# Side-chain swaps in an antibody Fv against the exodeoxyribonuclease 7 small subunit

The target is the exodeoxyribonuclease 7 small subunit from Actinomycetota.

Target sequence: MSESNKDIEAMSYEQARDELVKVVAELETGSVTLEKSMQLWERGEALANRCEKWLSGAREQLEKVSKTKKKGSE

Starting Fv, numbered sequentially along each chain: VH: QVQLVQSGAEVKKPGSSVKVSCKASGYTSKLYLISWVRQAPGQGLEYLGIIYRQNGEANYNEKFKGRVTITADKSTSTAYMELSSLRSEDTAVYYCARIPAFAGLDPDNYYVWGQGTMVTVSS VL: DVVMTQSPLSLPVTLGQPASISCRSSQSLLRSFGITYLYWFQQRPGQSPRRLIYKVSNRFSGVPDRFSGSGSGTDFTLKISRVEAEDVGVYYCMQGQLSSPTFGQGTKLEIK

Predicted complex (target, then binder):
């Protein structure tokens, strides 16, 4: 039994974003079956969650720094 | 915020067909499913089928296969459910619901229901 | 076909007391990415279904925090920590995004 979510958990923000763009593009072609589309939707949702975890961490850092009128690290 | 507006109530004779529309407004995402569900008076929710908007492929509850046809018009953001060979037991409220991809990105627009369309089948 | 079985089907509750509704699926709802497409809807008398919980435990916007969802695999629970008068209605679980979504039979919550 593969644990496909583990490859996504190891991705950087850029890796997850780039793959999400590919998943969205494939879904937008409309050339895949409903079954394949659902598989792509599930993978895309996991990639989006990974991206959101990165962005939430960045937002927390910016909020910490904003009390000094300066954006946090990136 | 997406809204789903369904066509108005219908009274039909047994043996005829009904076509219910479901128009989405206030949202521009292209990646979504439209599901169709009905509820007979005093009963629970019963699934009819879903359609993937992007390619128009539908999947149906086997109970209704052969009588139900679900389609979508991408240019008007409208989905349709047609039920043929109507019987009195098809009297129900028919709902559409919209399921966009990636619920975590926009949960306010996730799984929004239409207002329902009452279809009454009587002789 | 995934069969969704709710219990109880009728749930009389004293105002202010907790309520718990069980939903069991005929097969595991766990997907390969750890996602479980299990939903709860509330239907008040004479109204359309209202969204409560998505993906097991996430409340939709506007849903009071007295509602919570939990579970995994085949066993899921909706809890209301303190029942209020506006909570009267029928609650449905639903599994989605397998081959076809399917609903539980509904649980009618009433104030006794």
């Amino acid at each position: 039994m593969s644990e496909s979510n583990k490859d996504i958990e190891a991705m950087s923000y850029e890796q997850a974003r780039d793959e999400l763009v590919k998943v969205v593009a494939e879904l937008e072609t409309g050339s895949v079956t409903l079954e394949k589309s659902m598989q792509l939707w599930e993978r895309g949702e996991a990639l989006a969650n990974r991206c959101e975890k990165w962005l939430s961490g960045a937002r927390e850092q910016l909020e910490k720094v904003s009390k000094t009128k300066k954006k946090g690290s990136e | 915020q997406v809204q789903l507006v369904q066509s108005g109530a219908e009274v039909k004779k047994p043996g005829s067909s009904v076509k219910v529309s479901c128009k989405a407004s206030g949202y521009t995402s292209k990646l979504y499913l439209i599901s169709w569900v009905r509820q007979a008076p005093g009963q629970g929710l019963e699934y009819l089928g879903i359609i993937y908007r992007q390619n128009g492929e539908a999947n149906y509850n086997e109970k209704f296969k052969g009588r139900v046809t679900i389609t979508a018009d991408k240019s008007t953001s409208t989905a349709y459910m047609e039920l043929s060979s109507l019987r009195s037991e098809d009297t129900a409220v028919y709902y559409c619901a919209r399921i966009p991809a990636f619920a975590g990105l926009d949960p306010d627009n996730y799984y929004v229901w239409g207002q329902g369309t009452m279809v009454t089948v009587s002789s | 076909d995934v069969v969704m079985t709710q219990s109880p089907l009728s749930l009389p509750v004293t105002l202010g007391q907790p309520a718990s509704i069980s939903c069991r699926s005929s097969q595991s709802l766990l997907r390969s990415f750890g996602i479980t497409y299990l939903y709860w809807f509330q239907q008040r008398p004479g109204q359309s279904p209202r969204r409560l919980i998505y993906k097991v435990s996430n409340r939709f916007s506007g849903v009071p925090d007295r509602f919570s969802g939990s579970g995994s695999g085949t066993d899921f629970t909706l809890k209301i920590s303190r029942v209020e008068a506006e909570d009267v209605g029928v609650y449905y679980c639903m599994q989605g995004q397998l081959s076809s979504p399917t609903f539980g039979q509904g649980t009618k919550l009433e104030i006794k």

Every structure here is a computed model, and every effect on binding is predicted from those models rather than measured.

## 1. H:L33F/L:Q97P

In the heavy chain, H:L33 of CDR-H1 rests against M38 and W41 (target residues carry no prefix). In the light chain, L:Q97 of CDR-L3 only grazes W41. Swapping them for phenylalanine and proline is a predicted gain for binding, and this variant becomes the reference, the design that later swaps build on.

H:F33 leaves M38 and spans L34, S37 and W41, while L:P97 settles against W41. That tryptophan also gains contact with H:I99 and L:Y37 and a hydrogen bond to the H:P100 backbone, although H:A101 lets go of it. Enclosing its large ring more fully probably helps, but neither swap can take the credit alone.

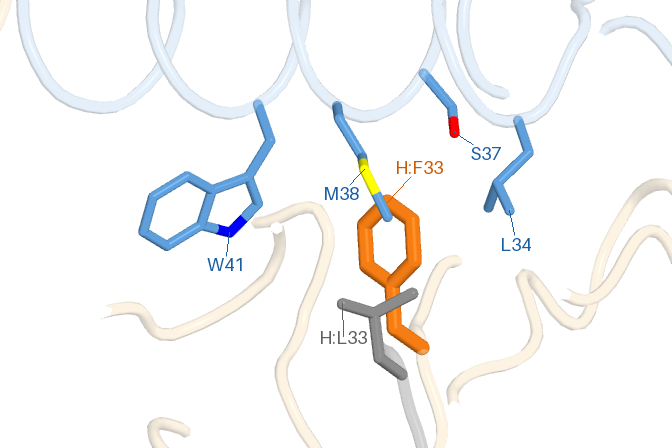
H:L33F, with the old side chain in gray, the new one in orange, and target residues L34, S37, M38 and W41 in blue. Dashes in these pictures mark polar contacts in a single prediction; the discussion ignores those that don't recur across predictions.

## 2. H:E57W

H:E57 in CDR-H2 lies against L34 and hydrogen-bonds to its backbone. Under H:E57W, the interface is expected to become weaker, so the glutamate stays.

The tryptophan touches T33 and L34, and H:N59 also reaches L34, but the hydrogen bond is gone. A carboxylate can accept a bond from a backbone NH, which an indole cannot, and the added contact apparently fails to compensate.

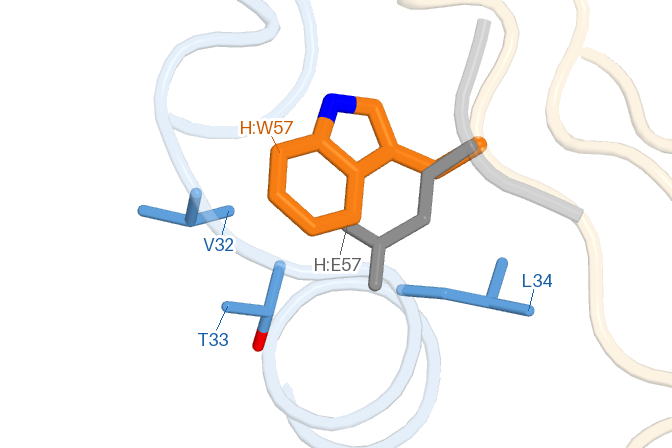
H:E57W beside target residues V32, T33 and L34.

## 3. L:F33Q/L:Y37M

Both positions lie in CDR-L1, where L:F33 touches E3, S4, I8, E42, R43 and A46, and L:Y37 meets W41 and E42. All told, the variant is predicted to bind about as well as the reference, which stands.

L:Q33 merely brushes N5, E42 and A46, while L:M37 keeps only W41. Shedding so much contact at no clear cost suggests that the phenylalanine contributes less than its footprint implies.

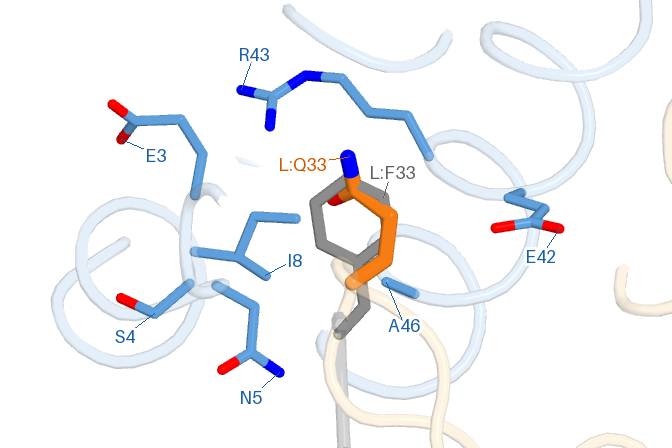
L:F33Q with target residues E3, S4, N5, I8, E42, R43 and A46.

## 4. H:Y52M

H:Y52 in CDR-H2 sits against L27 and S37 and hydrogen-bonds to the L27 backbone. Introducing methionine lowers the predicted affinity, and the swap is dropped.

H:M52 makes only glancing contact with L27, L34 and S37. Methionine is hydrophobic but has neither a rigid ring nor a hydroxyl, so the loss plausibly reflects both a looser fit and the missing bond.

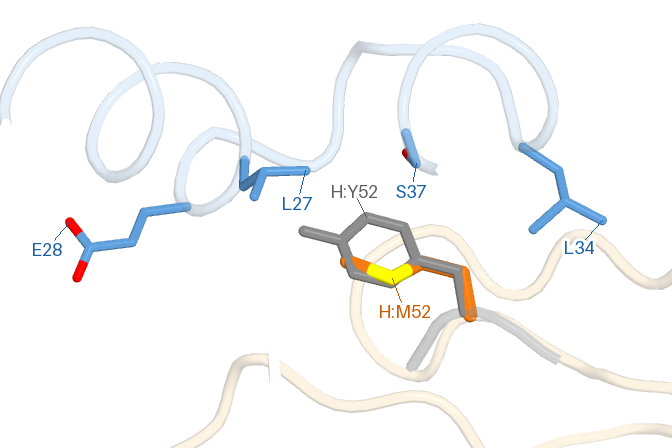
H:Y52M among target residues L27, E28, L34 and S37.

## 5. H:Y52T

The same tyrosine, with its hold on L27 and S37, now gives way to threonine. In the model, H:Y52T weakens binding, leaving the reference in place.

H:T52 touches L34 but makes no bond to L27. Threonine does carry a hydroxyl, but probably too close to its own backbone to stand in for the one at the tip of a tyrosine.

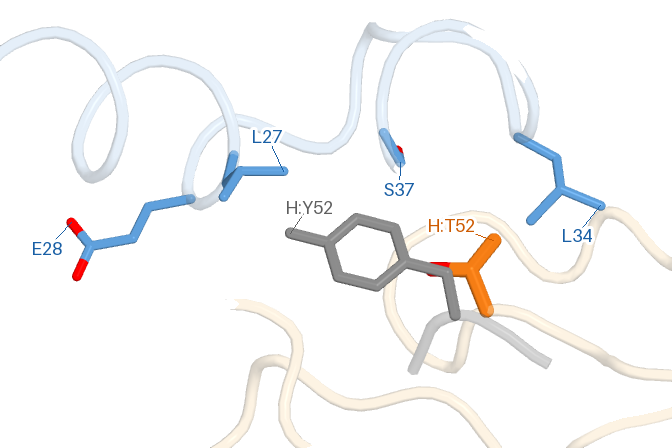
H:Y52T with target residues L27, E28, L34 and S37.

## 6. H:F102L/L:Y37G

In the reference, H:F102 of CDR-H3 skims W41, and L:Y37 leans on W41 and E42. Engineered into that design, leucine and glycine roughly preserve predicted binding and are not carried forward.

H:L102 finds the hydrophobic V24 and L27, while L:G37 has no lasting contact with the target. Either the tyrosine is dispensable or the leucine offsets its loss, and this pairing cannot tell us which.

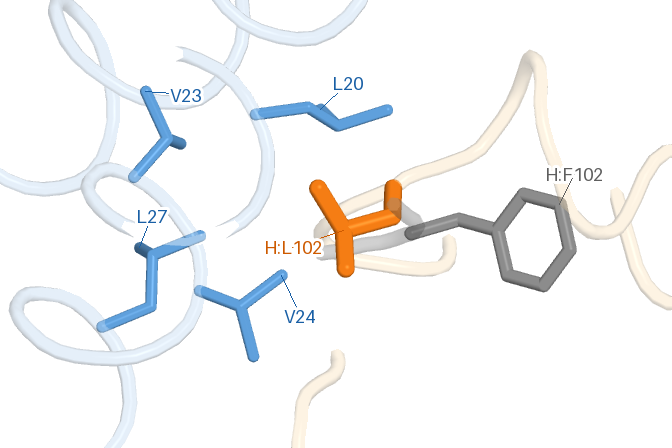
H:F102L near target residues L20, V23, V24 and L27.

## 7. H:I50L

H:I50 in CDR-H2 is just within reach of M38. Swapping it for leucine is essentially binding-neutral in the model, so isoleucine stays.

The leucine touches M38 just as lightly. With the same size and similar hydrophobicity, it likely presents much the same surface to the target.

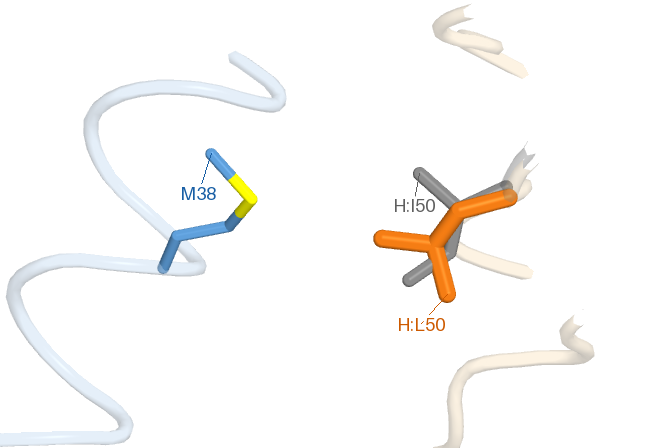
H:I50L next to target residue M38.

## 8. L:G34N/L:Y37W

In CDR-L1, L:G34 brushes N5, and L:Y37 contacts W41 and E42. Under these swaps, the modelled interface becomes neither clearly stronger nor weaker, and the reference is unchanged.

L:N34 still only brushes N5. The larger L:W37 extends to E45 while keeping W41 and E42, but L:I35 loses its own contact with E45. The bigger ring may simply take over a neighbor's job.

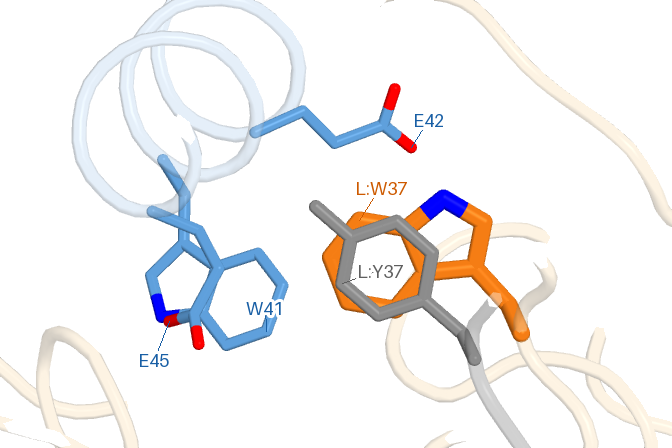
L:Y37W alongside target residues W41, E42 and E45.

## 9. H:Y52V/H:A58M

This trial replaces H:Y52, the partner of L27 and S37, along with H:A58, a CDR-H2 residue at the fringe of L34. All told, the variant is predicted to bind more weakly and is set aside.

The model does not settle on a reliable bound arrangement, so the new contacts cannot explain the result. Losing the tyrosine is the natural suspect, given the methionine and threonine swaps, though H:A58M could contribute.

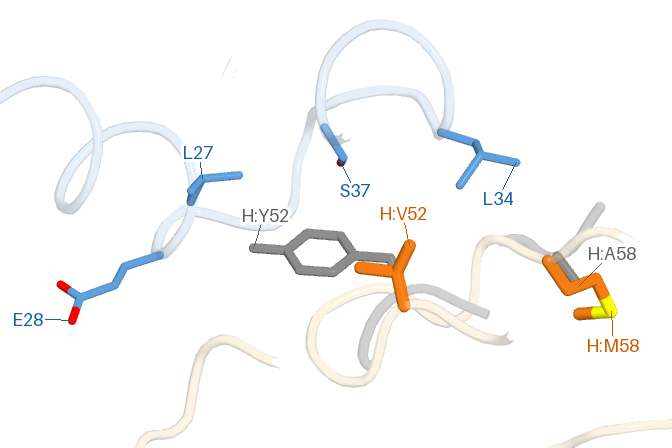
H:Y52V/H:A58M with target residues L27, E28, L34 and S37.

## 10. H:L31T

H:L31 in CDR-H1 lies against L27 and E28. Introducing threonine raises the predicted affinity, and this design becomes the reference.

H:T31 itself makes no consistent contact here. Instead, its neighbor H:Y32 now meets L27 and hydrogen-bonds to E28, and H:Y52 reaches G30. The benefit appears to be indirect, with the smaller side chain perhaps leaving room for nearby residues to fit better.

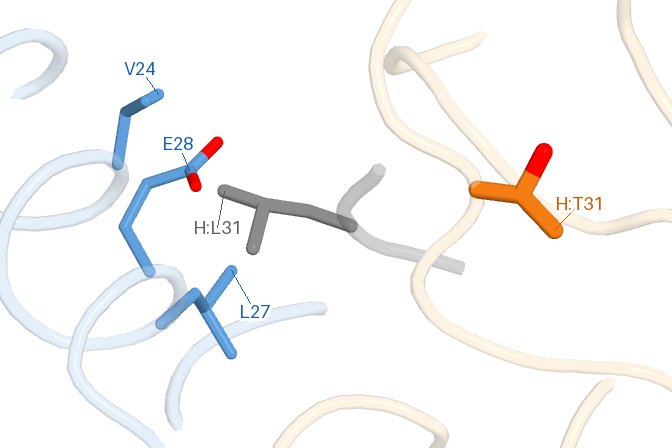
H:L31T near target residues V24, L27 and E28.

## 11. H:Y52V/L:I35N

H:Y52 now touches G30, V32, L34 and S37 while keeping its bond to the L27 backbone. L:I35 in CDR-L1 rests on E45 and A46. Together, valine and asparagine sharply weaken predicted binding, and neither is kept.

H:V52 retains only L34, and L:N35 makes faint contact with E45, A46 and N49. H:Y32 also loses L27 and E28, and H:F102 loses W41. Loosening two separate patches at once may explain the size of the drop, though each swap's share is unknown.

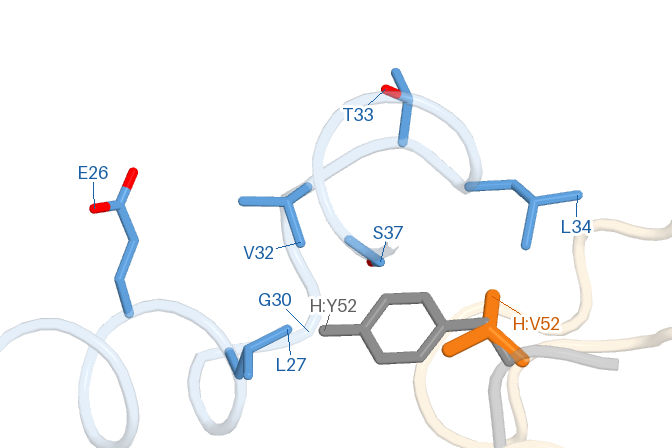
H:Y52V among target residues L27, G30, V32, L34 and S37.

## 12. H:G104H/L:F33G

H:G104 in CDR-H3 lightly touches E45 and E52, while L:F33 covers I8, E42, R43 and A46. Engineered into the reference, histidine and glycine tighten predicted binding, and both are carried forward.

H:H104 lies against A48 and hydrogen-bonds to E45 through its own backbone, while L:G33 only skims N5 and A46. Elsewhere, H:T31 takes over L27 and E28 from H:Y32, and H:Q54 replaces H:N55 against G30.

Replacing a flexible glycine may steady CDR-H3 against the target helix, and trial 3 already suggested that L:F33 is expendable. Still, neither swap is tested alone, so the gain belongs to the pair.

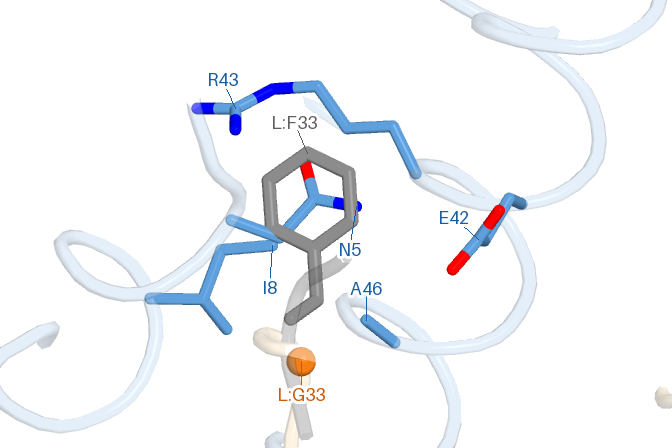
L:F33G with target residues N5, I8, E42, R43 and A46.

## 13. L:S32N/L:I35L

In CDR-L1, L:S32 hydrogen-bonds to the N5 backbone and touches K6, while L:I35 spans E45, A46 and N49. The double swap is close to binding-neutral in the prediction, so the reference stands.

L:N32 bonds to the S2 backbone instead and contacts S2, N5 and K6. L:L35 keeps E45 and N49 but loses A46, and L:Y37 picks up E45. Each position retains its chemical character, which probably explains the tolerance.

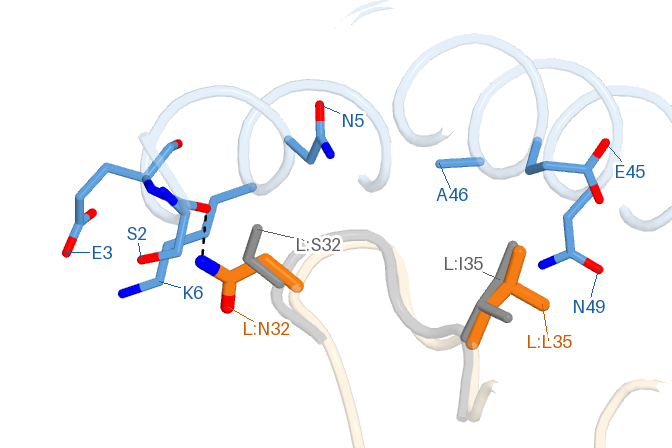
L:S32N/L:I35L with target residues S2, N5, K6, E45, A46 and N49.

## 14. H:A58F

H:A58 has only marginal contact with L34. Under H:A58F, the interface is expected to stay about as strong, and alanine is retained.

Despite its size, the phenylalanine engages L34 no more firmly. Meanwhile H:T31 loses L27, and H:Y52 loses G30 and L34, without an evident penalty. This position seems poorly placed to turn bulk into useful contact.

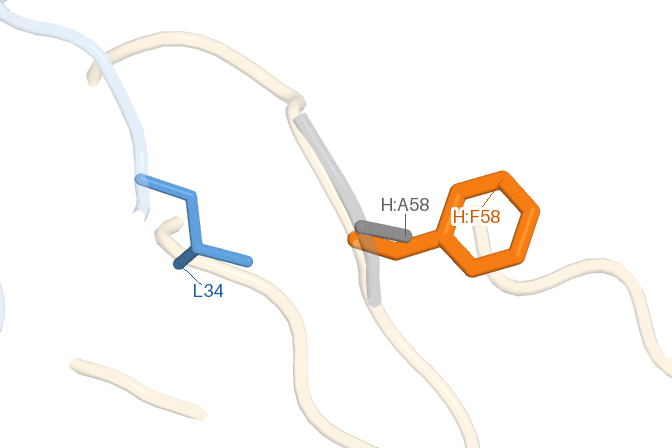
H:A58F beside target residue L34.

## 15. L:K55Q/L:P97A

L:K55 in CDR-L2 forms a salt bridge with E45, and L:P97 sits against W41. All told, the variant is predicted to bind more weakly, so both swaps are dropped.

L:Q55 still hydrogen-bonds to E45 and L:A97 still touches W41, but the charge pairing is gone and L:I35 slips off E45. The missing salt bridge is a likely cause, although alanine also gives up proline's ring and its restraint on the loop.

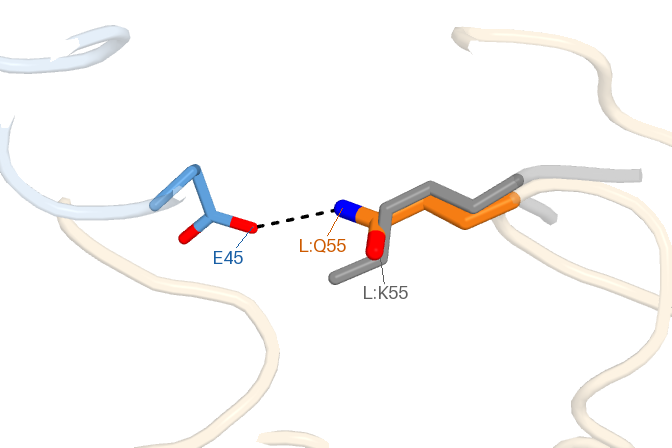
L:K55Q facing target residue E45.

## The final design and what the target wants

The best design is the one from trial 12, carrying H:L31T/H:L33F/H:G104H/L:F33G/L:Q97P. It is predicted to bind far better than the start, with moderate confidence in the modelled interface.

Final sequence: VH: QVQLVQSGAEVKKPGSSVKVSCKASGYTSKTYFISWVRQAPGQGLEYLGIIYRQNGEANYNEKFKGRVTITADKSTSTAYMELSSLRSEDTAVYYCARIPAFAHLDPDNYYVWGQGTMVTVSS VL: DVVMTQSPLSLPVTLGQPASISCRSSQSLLRSGGITYLYWFQQRPGQSPRRLIYKVSNRFSGVPDRFSGSGSGTDFTLKISRVEAEDVGVYYCMQGPLSSPTFGQGTKLEIK

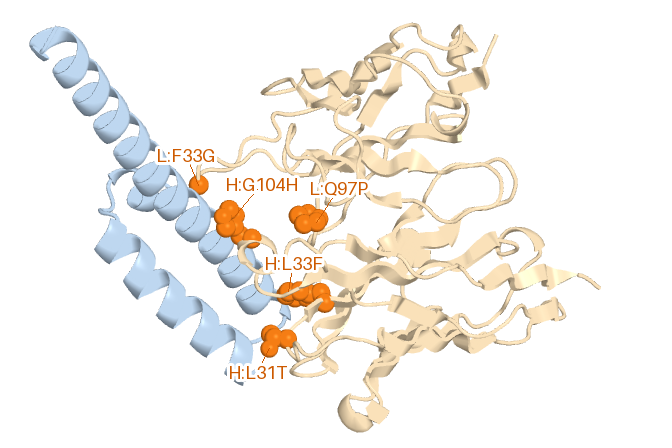
The whole final complex, with the target in pale blue, the binder in pale orange, and side chains that differ from the start as orange spheres.

The predictions favor a hydrophobic enclosure around the target's W41. H:F33, H:I99, H:Y110, L:Y37, L:P97 and L:L98 supply its aromatic and aliphatic walls, and the H:P100 backbone adds a hydrogen bond. Nearby, H:F102 covers V24 and L27.

From L27 to L34, where the target passes through a loop between helices, they favor side chains that can bond to its backbone: H:Y52 to L27, H:Q54 to E28, H:N55 to V32 and H:E57 to L34. The tyrosine has the strongest support, since every variant lacking it fares worse. Beside this patch, the small H:T31 is preferred to leucine.

Along the acidic stretch of helix, the favored design pairs L:R31 with E42 and L:K55 with E45. The backbones of H:A103 and H:H104 also bond to E45, and an aliphatic side chain like L:I35 appears to suit the adjoining surface.

The predictions argue against trading the CDR-H2 hydrogen bonds for hydrophobic contact and, less certainly, against removing the charge of L:K55 or the ring of L:P97. Extra bulk at H:A58 or L:Y37 brings no evident gain, and the best design does without the broad footprint of L:F33 altogether.